# Mutating a helical minibinder against the phosphocarrier protein HPr

A histidine in a surface loop is the signature residue of HPr, the phosphocarrier protein that relays a phosphoryl group during bacterial sugar uptake. This histidine borders the site covered by a 94-residue minibinder. Every structure and every change in binding described here is computed, and none is measured at the bench.

Target: MPSHQAVVTAAVGLHARPAAMFVRAVNETGLPVLIARKGISAVDARSLLQVMAADFQTGCTVELSVNEELLDGPESAAHALAALQSLGSLLESQGASQQPVGS

Starting binder: SNELAEELEKFLVRKFKEIIKEMKEEGEKPTYKEVMKEMDKVSFSIVSAVFDGDYDSFEFDDDDIAEEISDEELTEALKFIAKYMIEFFEEQNN

Folding the sequences together gives this model.
């Protein structure tokens, strides 16, 4: 079962621009990604409104996952894991000094 | 004061009700899952306008909201509609 843990680093949490960037990235993967944290049920990471309603705060550790039963073909699990790792890197980059790119 | 957030909230509630009406007119059942998909499209169009200046899918009645609304006000409005939709469908289901 492909999964990857990451820390929400955006100062505002996974809201506003950080949430929009994350959910856009999820949708670009074409994968049914779930996001969860300890103590709550997984939320559909493809939905901006559900992600914001879940209120993932800065500093929390989330688990990104894809139910492999929903994947097509044997290579999909490796593709899903790589996508989850990339999404995790995005979450961890949102609090770093690299965020001011201008625009 | 959260005047811009309240204006956006009113717009989002109106869009939500319009989506439900359109689904019923087309013979579709307006479920939480299906309506959320449509409201996410609306929410993304707002985010694109506010953060990227991208109005390609923009459906706002008032362009000034997108130019003036803060990240905090936008967050408040989107959280509001997410909760509003959950409560609406809980009432519809019993």
């Amino acid at each position: 079962m492909p999964s990857h843990q990451a820390v929400v680093t955006a100062a505002v949490g996974l809201h506003a621009r950080p949430a929009a960037m994350f959910v856009r990235a999820v949708n670009e993967t074409g994968l049914p990604v779930l996001i969860a944290r300890k103590g709550i049920s997984a939320v559909d990471a493809r939905s901006l409104l559900q992600v914001m309603a879940a209120d993932f705060q800065t500093g929390c550790t989330v688990e990104l996952s894809v139910n492999e039963e929903l994947l097509d073909g044997p290579e999909s699990a490796a593709h899903a894991l790589a996508a989850l790792q990339s999404l995790g890197s995005l979450l961890e980059s949102q609090g770093a000094s690299q965020q001011p790119v201008g625009s | 004061s959260n005047e811009l957030a309240e204006e956006l909230e009113k717009f989002l509630v109106r869009k939500f009700k319009e989506i439900i009406k359109e689904m019923k007119e087309e013979g579709e059942k307006p479920t939480y899952k299906e309506v959320m998909k449509e409201m996410d499209k609306v929410s993304f169009s707002i985010v694109s306008a506010v953060f990227d200046g991208d109005y390609d899918s923009f459906e706002f009645d008032d362009d000034d909201i997108a130019e003036e609304i803060s990240d905090e006000e936008l967050t408040e409005a989107l959280k509001f509609i997410a909760k509003y939709m959950i409560e609406f469908f809980e009432e519809q289901n019993n």

Besides that histidine, His15, HPr offers nonpolar side chains at Ala16, Ala20, Val23, Leu48, Leu49, Met52 and Ala53, and charges at Arg17, Arg24 and Asp55. The binder meets them with helices 2 and 4. Each round mutates the template, meaning the leading design at that point, and is compared with it. Mutations are always in the binder.

## Round 1: Asp52Asn, Met85Phe

The binder with Asp52Asn and Met85Phe is predicted to underperform the template. Asp52, on helix 2, forms salt bridges with HPr Arg17 and Arg24, whereas Asn52 only grazes Arg24. On helix 4, Met85 brushes HPr Leu49, and Phe85 finds no lasting partner. An amide keeps the shape of a carboxylate but not its charge, so the lost bridges are the likelier cause. The template stays.

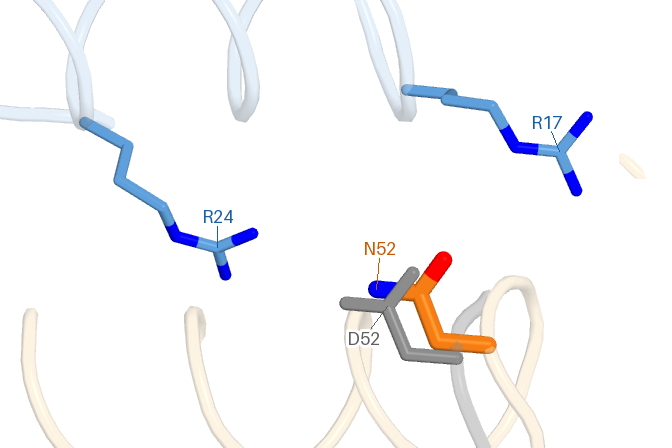
Asp52Asn beside HPr Arg17 and Arg24, with the old side chain in gray, the new one in orange and target residues in blue. Each close-up shows one of several predicted models, with close polar atoms joined by dashes; some don't hold up in repeat predictions, and the text doesn't count them.

## Round 2: Tyr32Phe, Ser48Asp, Lys83Arg

As a variant of the template, the design with Tyr32Phe, Ser48Asp and Lys83Arg is a stronger predicted binder of HPr. On helix 2, Phe32 settles against HPr Gln50, which the tyrosine hardly reached, and Asp48 turns the serine's hydrogen bond with HPr Arg24 into a salt bridge. On helix 4, Arg83 hydrogen-bonds to the backbone of HPr Ala53, where the lysine had no regular contact. Binder Phe51 loses its backbone hydrogen bond to HPr Arg17. Any of the mutations could contribute, and all three enter the template.

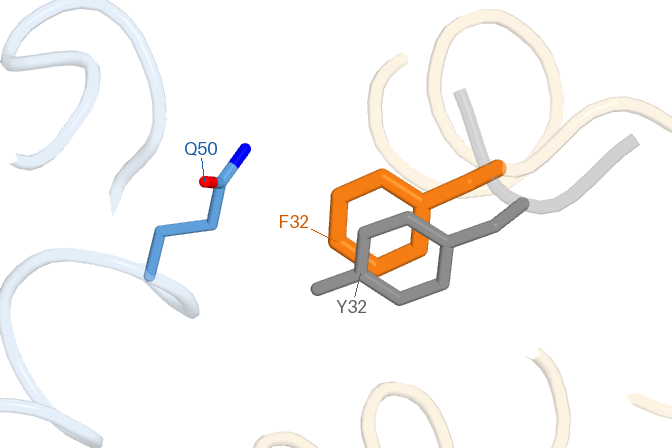
Tyr32Phe next to HPr Gln50.

## Round 3: Phe51Ser, Met85Ile

In the model, Phe51Ser with Met85Ile probably does not alter affinity for HPr. The Phe51 ring on helix 2 lies against HPr Arg17, and serine offers that arginine a hydrogen bond instead, perhaps an even trade. Ile85 skims HPr Leu49 just as methionine does. Neither is kept.

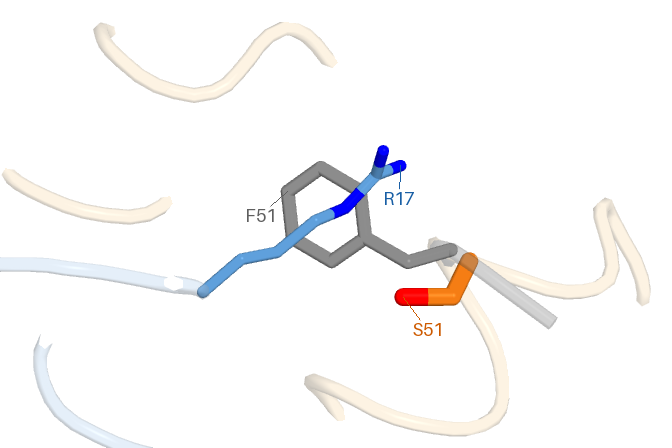
Phe51Ser next to HPr Arg17.

## Round 4: Phe32Met, Phe44Asp, Phe51Ser

With Phe32Met, Phe44Asp and Phe51Ser in place, computed binding is far weaker than for the template. Phe44, in the middle of helix 2, covers HPr Ala20, Val23, Arg24 and Leu48. Aspartate gives up this broad contact for a salt bridge to Arg24. Met32 lets go of HPr Gln50, and Ser51 again hydrogen-bonds to HPr Arg17. Since Phe51Ser was tolerated in round 3, suspicion falls on the other two, especially the charge placed over a nonpolar patch. The set is dropped.

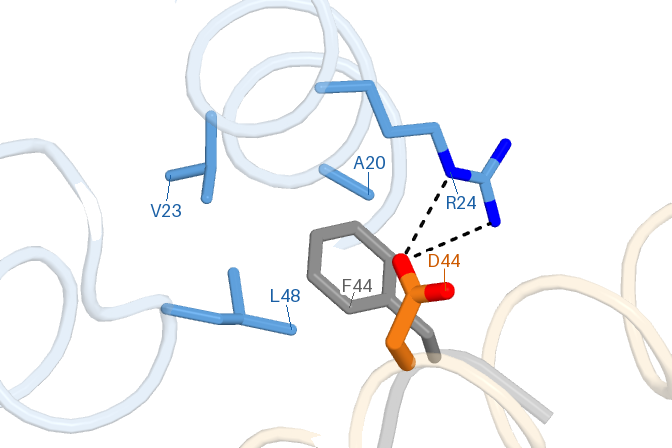
Phe44Asp with HPr Ala20, Val23, Arg24 and Leu48.

## Round 5: Asp71Glu, Met85Ile

If the binder takes on Asp71Glu and Met85Ile, its engagement with HPr is expected to be enhanced. Asp71, on helix 4, makes no persistent contact, but glutamate, one methylene longer, rests against HPr Val12 and Ala16 in the loop around His15. Ile85 still only skims HPr Leu49. The added reach is the more visible explanation, although it is not tested alone. Both join the template.

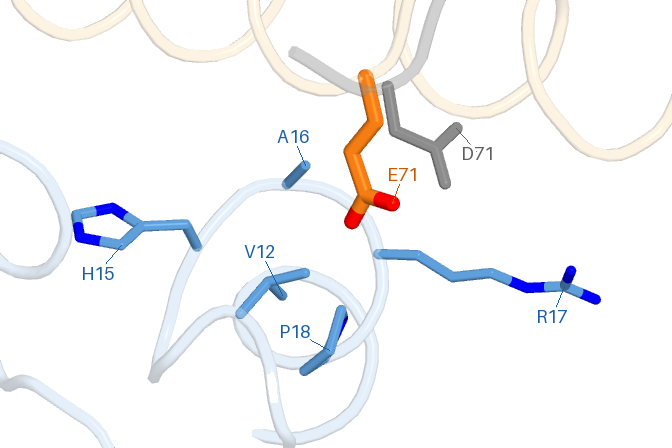
Asp71Glu by HPr Val12, His15, Ala16, Arg17 and Pro18.

## Round 6: Phe44Asp, Asp56Ser, Thr75Asn

In the prediction, the combination of Phe44Asp, Asp56Ser and Thr75Asn appears to compromise binding. Asp44 again swaps the ring's coverage for a bridge to HPr Arg24. On helix 4, Asn75 keeps the threonine's contacts with HPr His15 and Met52 and adds a hydrogen bond to the Ala16 backbone. Loop position 56 stays off the interface.

Binder Val47 and Leu74 gain contact with HPr Ala20 and Ala16, respectively, while binder Lys79 leaves His15. The gains seemingly cannot make up for the missing ring, and the template stands.

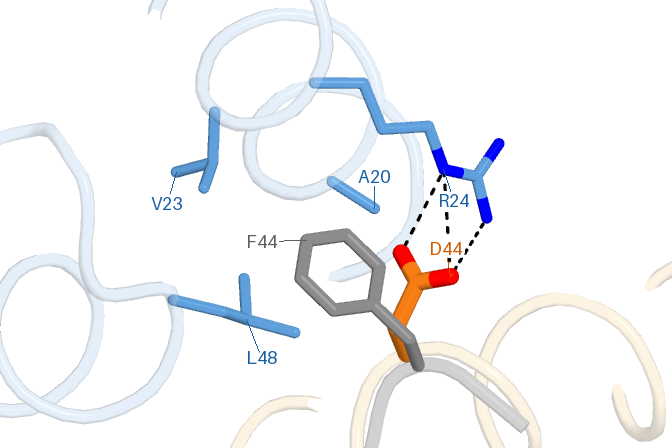
Phe44Asp facing HPr Ala20, Val23, Arg24 and Leu48.

## Round 7: Met36Glu, Phe44Ala, Leu74Arg

The binder with Met36Glu, Phe44Ala and Leu74Arg is predicted to fall far short of the template. In the template, Met36 on helix 2 leans on HPr Leu49 and Gln50, Phe44 covers its patch, and Leu74 on helix 4 grazes HPr Ala16. The mutant cannot be placed reliably on the target, so there are no new contacts to interpret. Removing so much nonpolar surface while adding charges plausibly undermines docking. Nothing is retained.

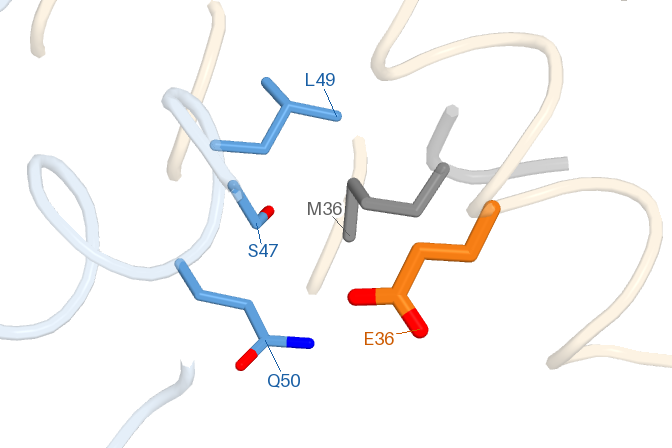
Met36Glu near HPr Ser47, Leu49 and Gln50.

## Round 8: Met36Pro, Phe44Gln, Leu78Phe

The variant with Met36Pro, Phe44Gln and Leu78Phe is a much weaker binder in the model. Pro36 still meets HPr Leu49 and Gln50, but proline lacks a backbone NH and may strain helix 2. Polar Gln44 only brushes HPr Ala20, Arg24 and Leu48. On helix 4, Phe78 keeps the leucine's contact with HPr Met52 but trades Leu49 for Ala16.

The interface shifts more widely too. Binder Met39, Val47 and Ile86 gain contacts, while binder Phe51 and Glu71 lose HPr Ala16 and binder Thr75 loses HPr Met52. No single cause can be separated, and the set is discarded.

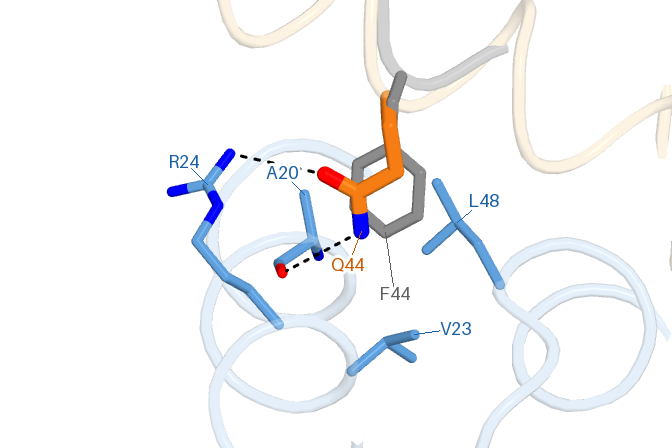
Phe44Gln with HPr Ala20, Val23, Arg24 and Leu48.

## Round 9: Phe16Met, Glu18Leu, Ile19Val

By the model's estimate, Phe16Met, Glu18Leu and Ile19Val together probably leave affinity unchanged. All lie on helix 1 and have no regular contact with HPr before or after. Binder Glu71 slips off HPr Val12 at no evident cost, suggesting that this contact is dispensable. The template stays.

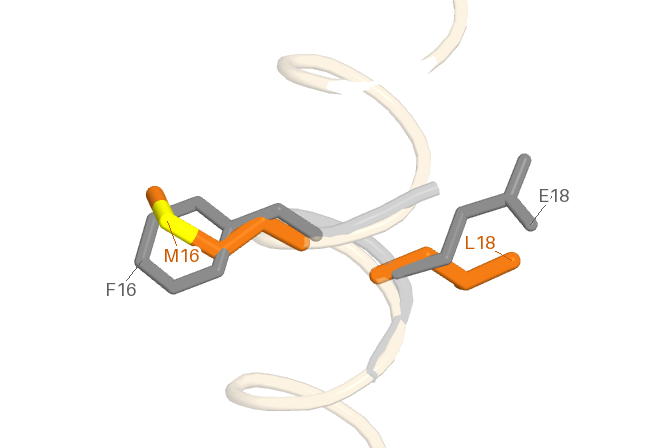
Phe16Met and Glu18Leu, with no target residue near enough to draw.

## Round 10: Met36Ser, Lys79Ser

With Met36Ser and Lys79Ser in place, predicted binding is much weaker than for the template. Where methionine sits firmly against HPr Leu49 and Gln50, Ser36 only grazes them and Ser47. Lys79, on helix 4, lies along HPr His15 and Met52 and bridges to Asp55, but serine keeps just a faint touch on Met52. Binder Ser43 also loses HPr Leu49, and binder Glu71 loses HPr Val12 and Ala16. Both serines look too short to span the interface, and neither is adopted.

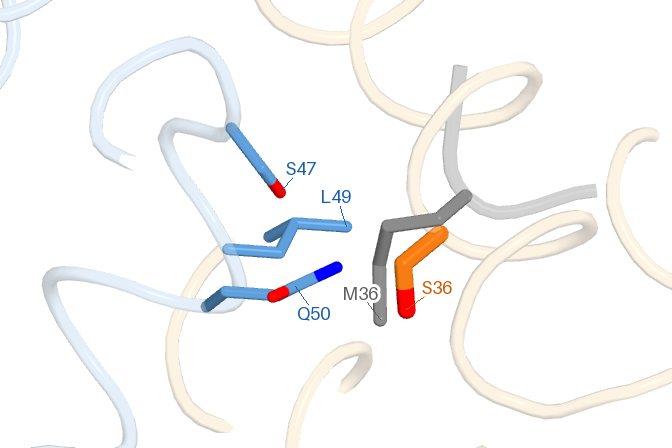
Met36Ser near HPr Ser47, Leu49 and Gln50.

## Round 11: Ser43Ala, Ala66Leu, Ala82Gly

If the binder takes on Ser43Ala, Ala66Leu and Ala82Gly, its modelled engagement with HPr will likely be enhanced. Ala43, on helix 2, keeps the serine's contact with HPr Leu49, and shedding a hydroxyl may suit that nonpolar neighbor. Leu66, on helix 3, remains off the interface. On helix 4, Gly82 loosens the alanine's contact with Leu49 and lightly touches HPr Ala53. Binder Arg83 now rests on Ala53, while binder Glu71 leaves HPr Val12. These small shifts do not clearly explain the gain. All three mutations go into the template.

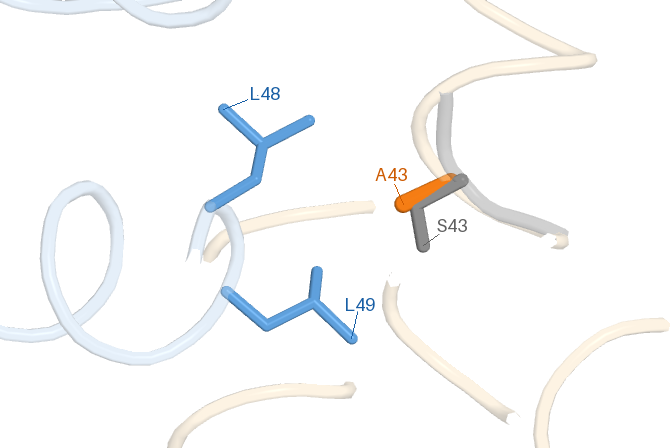
Ser43Ala beside HPr Leu48 and Leu49.

## Round 12: Phe16Met, Asp64Pro, Glu73Ala

In the calculation, the set Phe16Met, Asp64Pro and Glu73Ala appears to be neutral. The positions, on helices 1, 3 and 4, do not engage HPr with either side chain. Even proline is tolerated here, though that says little about the binder's own stability. None is carried forward.

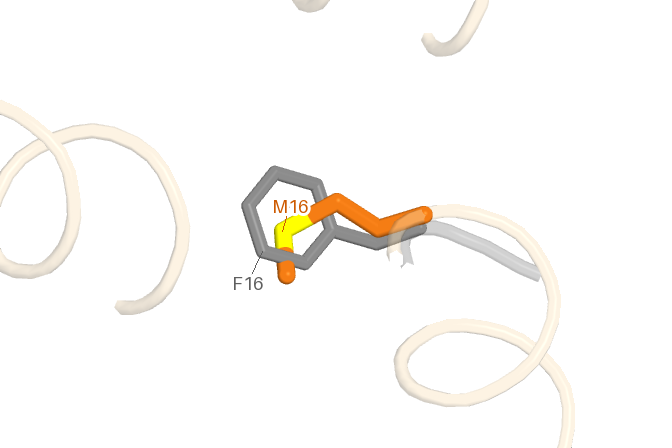
Phe16Met, with no target residue close enough to show.

## Round 13: Ile19Val, Ser57Asn

The binder with Ile19Val and Ser57Asn is predicted to match the template. One trims a methyl group in helix 1, and the other exchanges small polar residues in a loop. Neither makes or breaks a contact with HPr, and the template is unchanged.

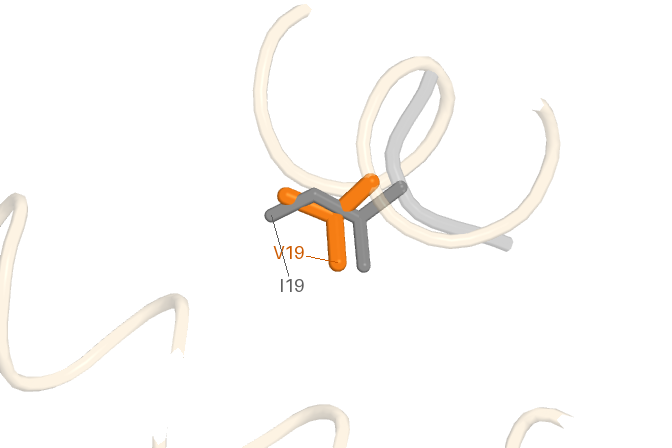
Ile19Val, with no target residue in drawing range.

## Round 14: Glu9Ser, Glu18Leu, Glu28Lys

The variant with Glu9Ser, Glu18Leu and Glu28Lys is modelled as an equally effective binder. Helix 1 and the following loop become considerably less negative, but none of these positions engages HPr. Charge away from the interface seems to matter little, and the template stays.

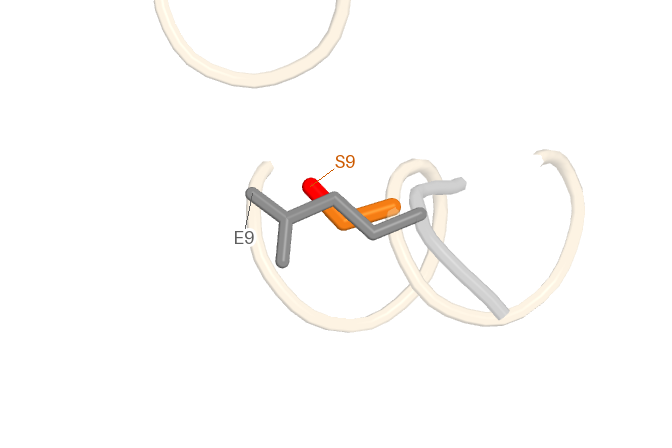
Glu9Ser, with no target residue nearby to draw.

## Round 15: Phe44Met, Arg83Lys, Glu91Lys

According to the model, Phe44Met with Arg83Lys and Glu91Lys probably does not change affinity. Met44 misses HPr Val23 but still covers Ala20, Arg24 and Leu48. Compared with aspartate, alanine and glutamine, this suggests that the position needs nonpolar bulk more than an aromatic ring. Lys83 stays against HPr Ala53 without the arginine's backbone hydrogen bond, and position 91 on helix 4 remains out of contact. The set is not adopted.

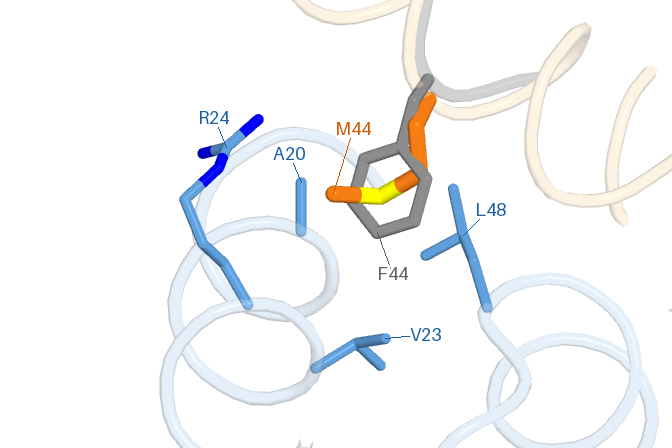
Phe44Met with HPr Ala20, Val23, Arg24 and Leu48.

## Round 16: Glu71Ile, Lys79Gln, Gly82Ala

With Glu71Ile, Lys79Gln and Gly82Ala in place on helix 4, computed binding is about the same as for the template. Ile71 only skims HPr Val12 and Ala16, where glutamate rests on Ala16. Gln79 gives up HPr His15 and the Asp55 salt bridge, but stays against Met52 and hydrogen-bonds to its backbone. Ala82 regains HPr Leu49, while binder Arg83 no longer rests on HPr Ala53. Considering round 10, length may matter more than charge at position 79, though gains and losses could be cancelling. The template stands.

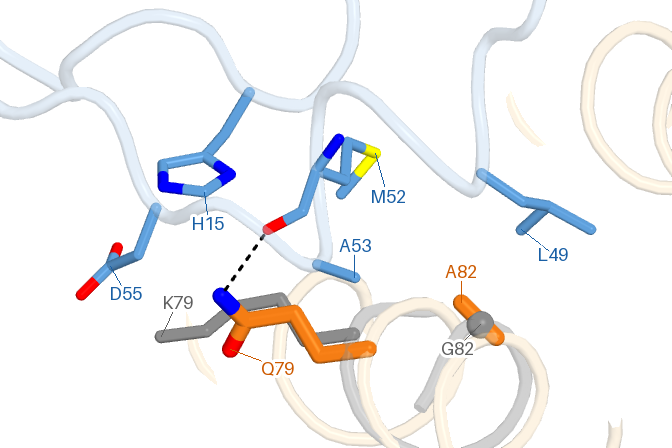
Lys79Gln and Gly82Ala with HPr His15, Leu49, Met52, Ala53 and Asp55.

## Round 17: Asp40Glu, Asp52Gln, Ile86Leu

If the binder takes on Asp40Glu, Asp52Gln and Ile86Leu, its engagement is expected to be impaired. Asp40, on helix 2, hydrogen-bonds to HPr Ser47 and the backbone of Leu48 and Leu49. Glutamate keeps these bonds and adds contact with Leu49, although binder Met36 loses HPr Gln50. Leu86, on helix 4, grazes HPr Ala53 as isoleucine does. Gln52 loses the salt bridge to HPr Arg17, echoing round 1 and making the missing charge the main suspect. None is kept.

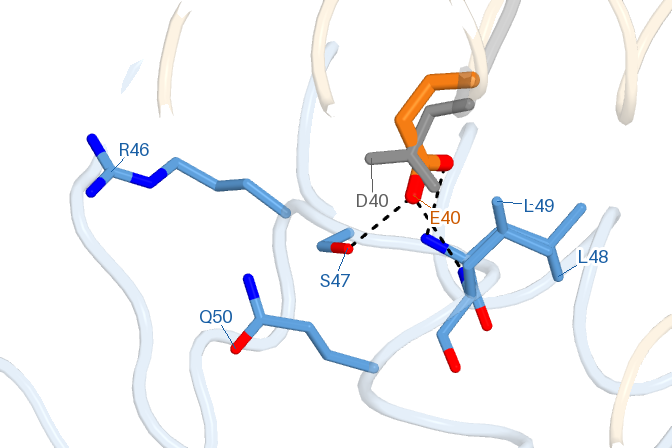
Asp40Glu with HPr Arg46, Ser47, Leu48, Leu49 and Gln50.

## Round 18: Ile19Thr, Phe44Asp, Ile46Phe

As modelled, the trio Ile19Thr, Phe44Asp and Ile46Phe appears to compromise binding. Positions 19 and 46, on helices 1 and 2, make no lasting contact with HPr, though they could affect the fold. The visible change is again Asp44, which bridges to HPr Arg24 but abandons Ala20, Val23 and Leu48. The template stays.

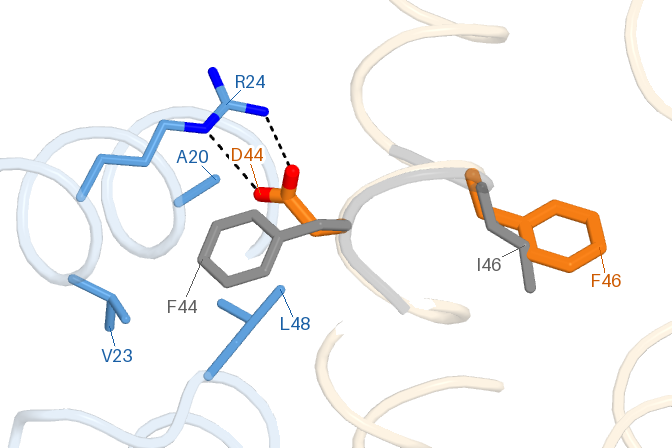
Phe44Asp and Ile46Phe, shown with HPr Ala20, Val23, Arg24 and Leu48.

## Round 19: Ile19Val, Ile65Leu

The binder with Ile19Val and Ile65Leu is expected to perform on a par with the template. These conservative swaps on helices 1 and 3 stay clear of HPr, and neither is retained.

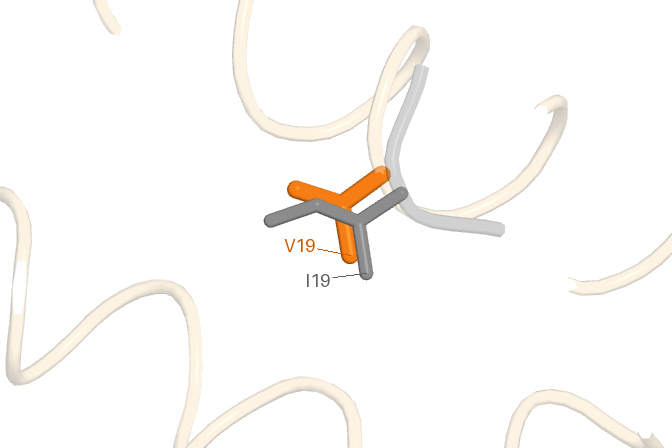
Ile19Val, with no target residue close enough to draw.

## The resulting design

The best design is the template from round 11, carrying Tyr32Phe, Ser43Ala, Ser48Asp, Ala66Leu, Asp71Glu, Ala82Gly, Lys83Arg and Met85Ile. It is predicted to bind far better than the starting design, with a confidently modelled interface.

Final binder: SNELAEELEKFLVRKFKEIIKEMKEEGEKPTFKEVMKEMDKVAFSIVDAVFDGDYDSFEFDDDDILEEISEEELTEALKFIGRYIIEFFEEQNN

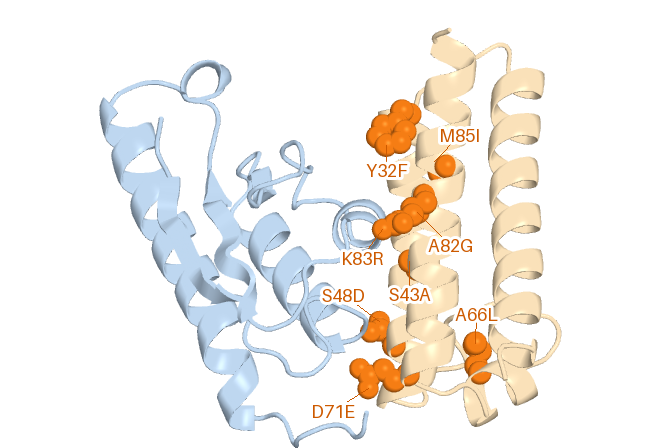
The whole final complex, with HPr in pale blue, the binder in pale orange and side chains that differ from the start as orange spheres.

## What HPr wants from a binder

The predictions favor a nonpolar center. Binder position 44 needs a large hydrophobic side chain, phenylalanine or methionine, over HPr Ala20 and Leu48. HPr Leu49 is best surrounded by binder Met36, Ala43, Leu78 and Ile81, with Phe32 beside HPr Gln50. Every replacement of Met36 belongs to a design with much weaker predicted binding, though always alongside other mutations.

Around that center, the models favor carboxylates with specific partners: binder Asp40 at HPr Ser47 and the adjoining backbone, binder Asp48 at HPr Arg24, and binder Asp52 at HPr Arg17. On helix 4, Glu71 reaches HPr Ala16, Thr75 meets His15 and Met52, and Arg83 meets Ala53. A long polar side chain at binder position 79 suits HPr Met52. Binder positions 71, 79 and 83 accept some substitution.

The predictions argue against small or polar residues at binder position 44, even when they gain a salt bridge. They also disfavor serine, glutamate or proline at 36 and neutral amides at 52. Changes confined to positions away from the interface offer no predicted gain.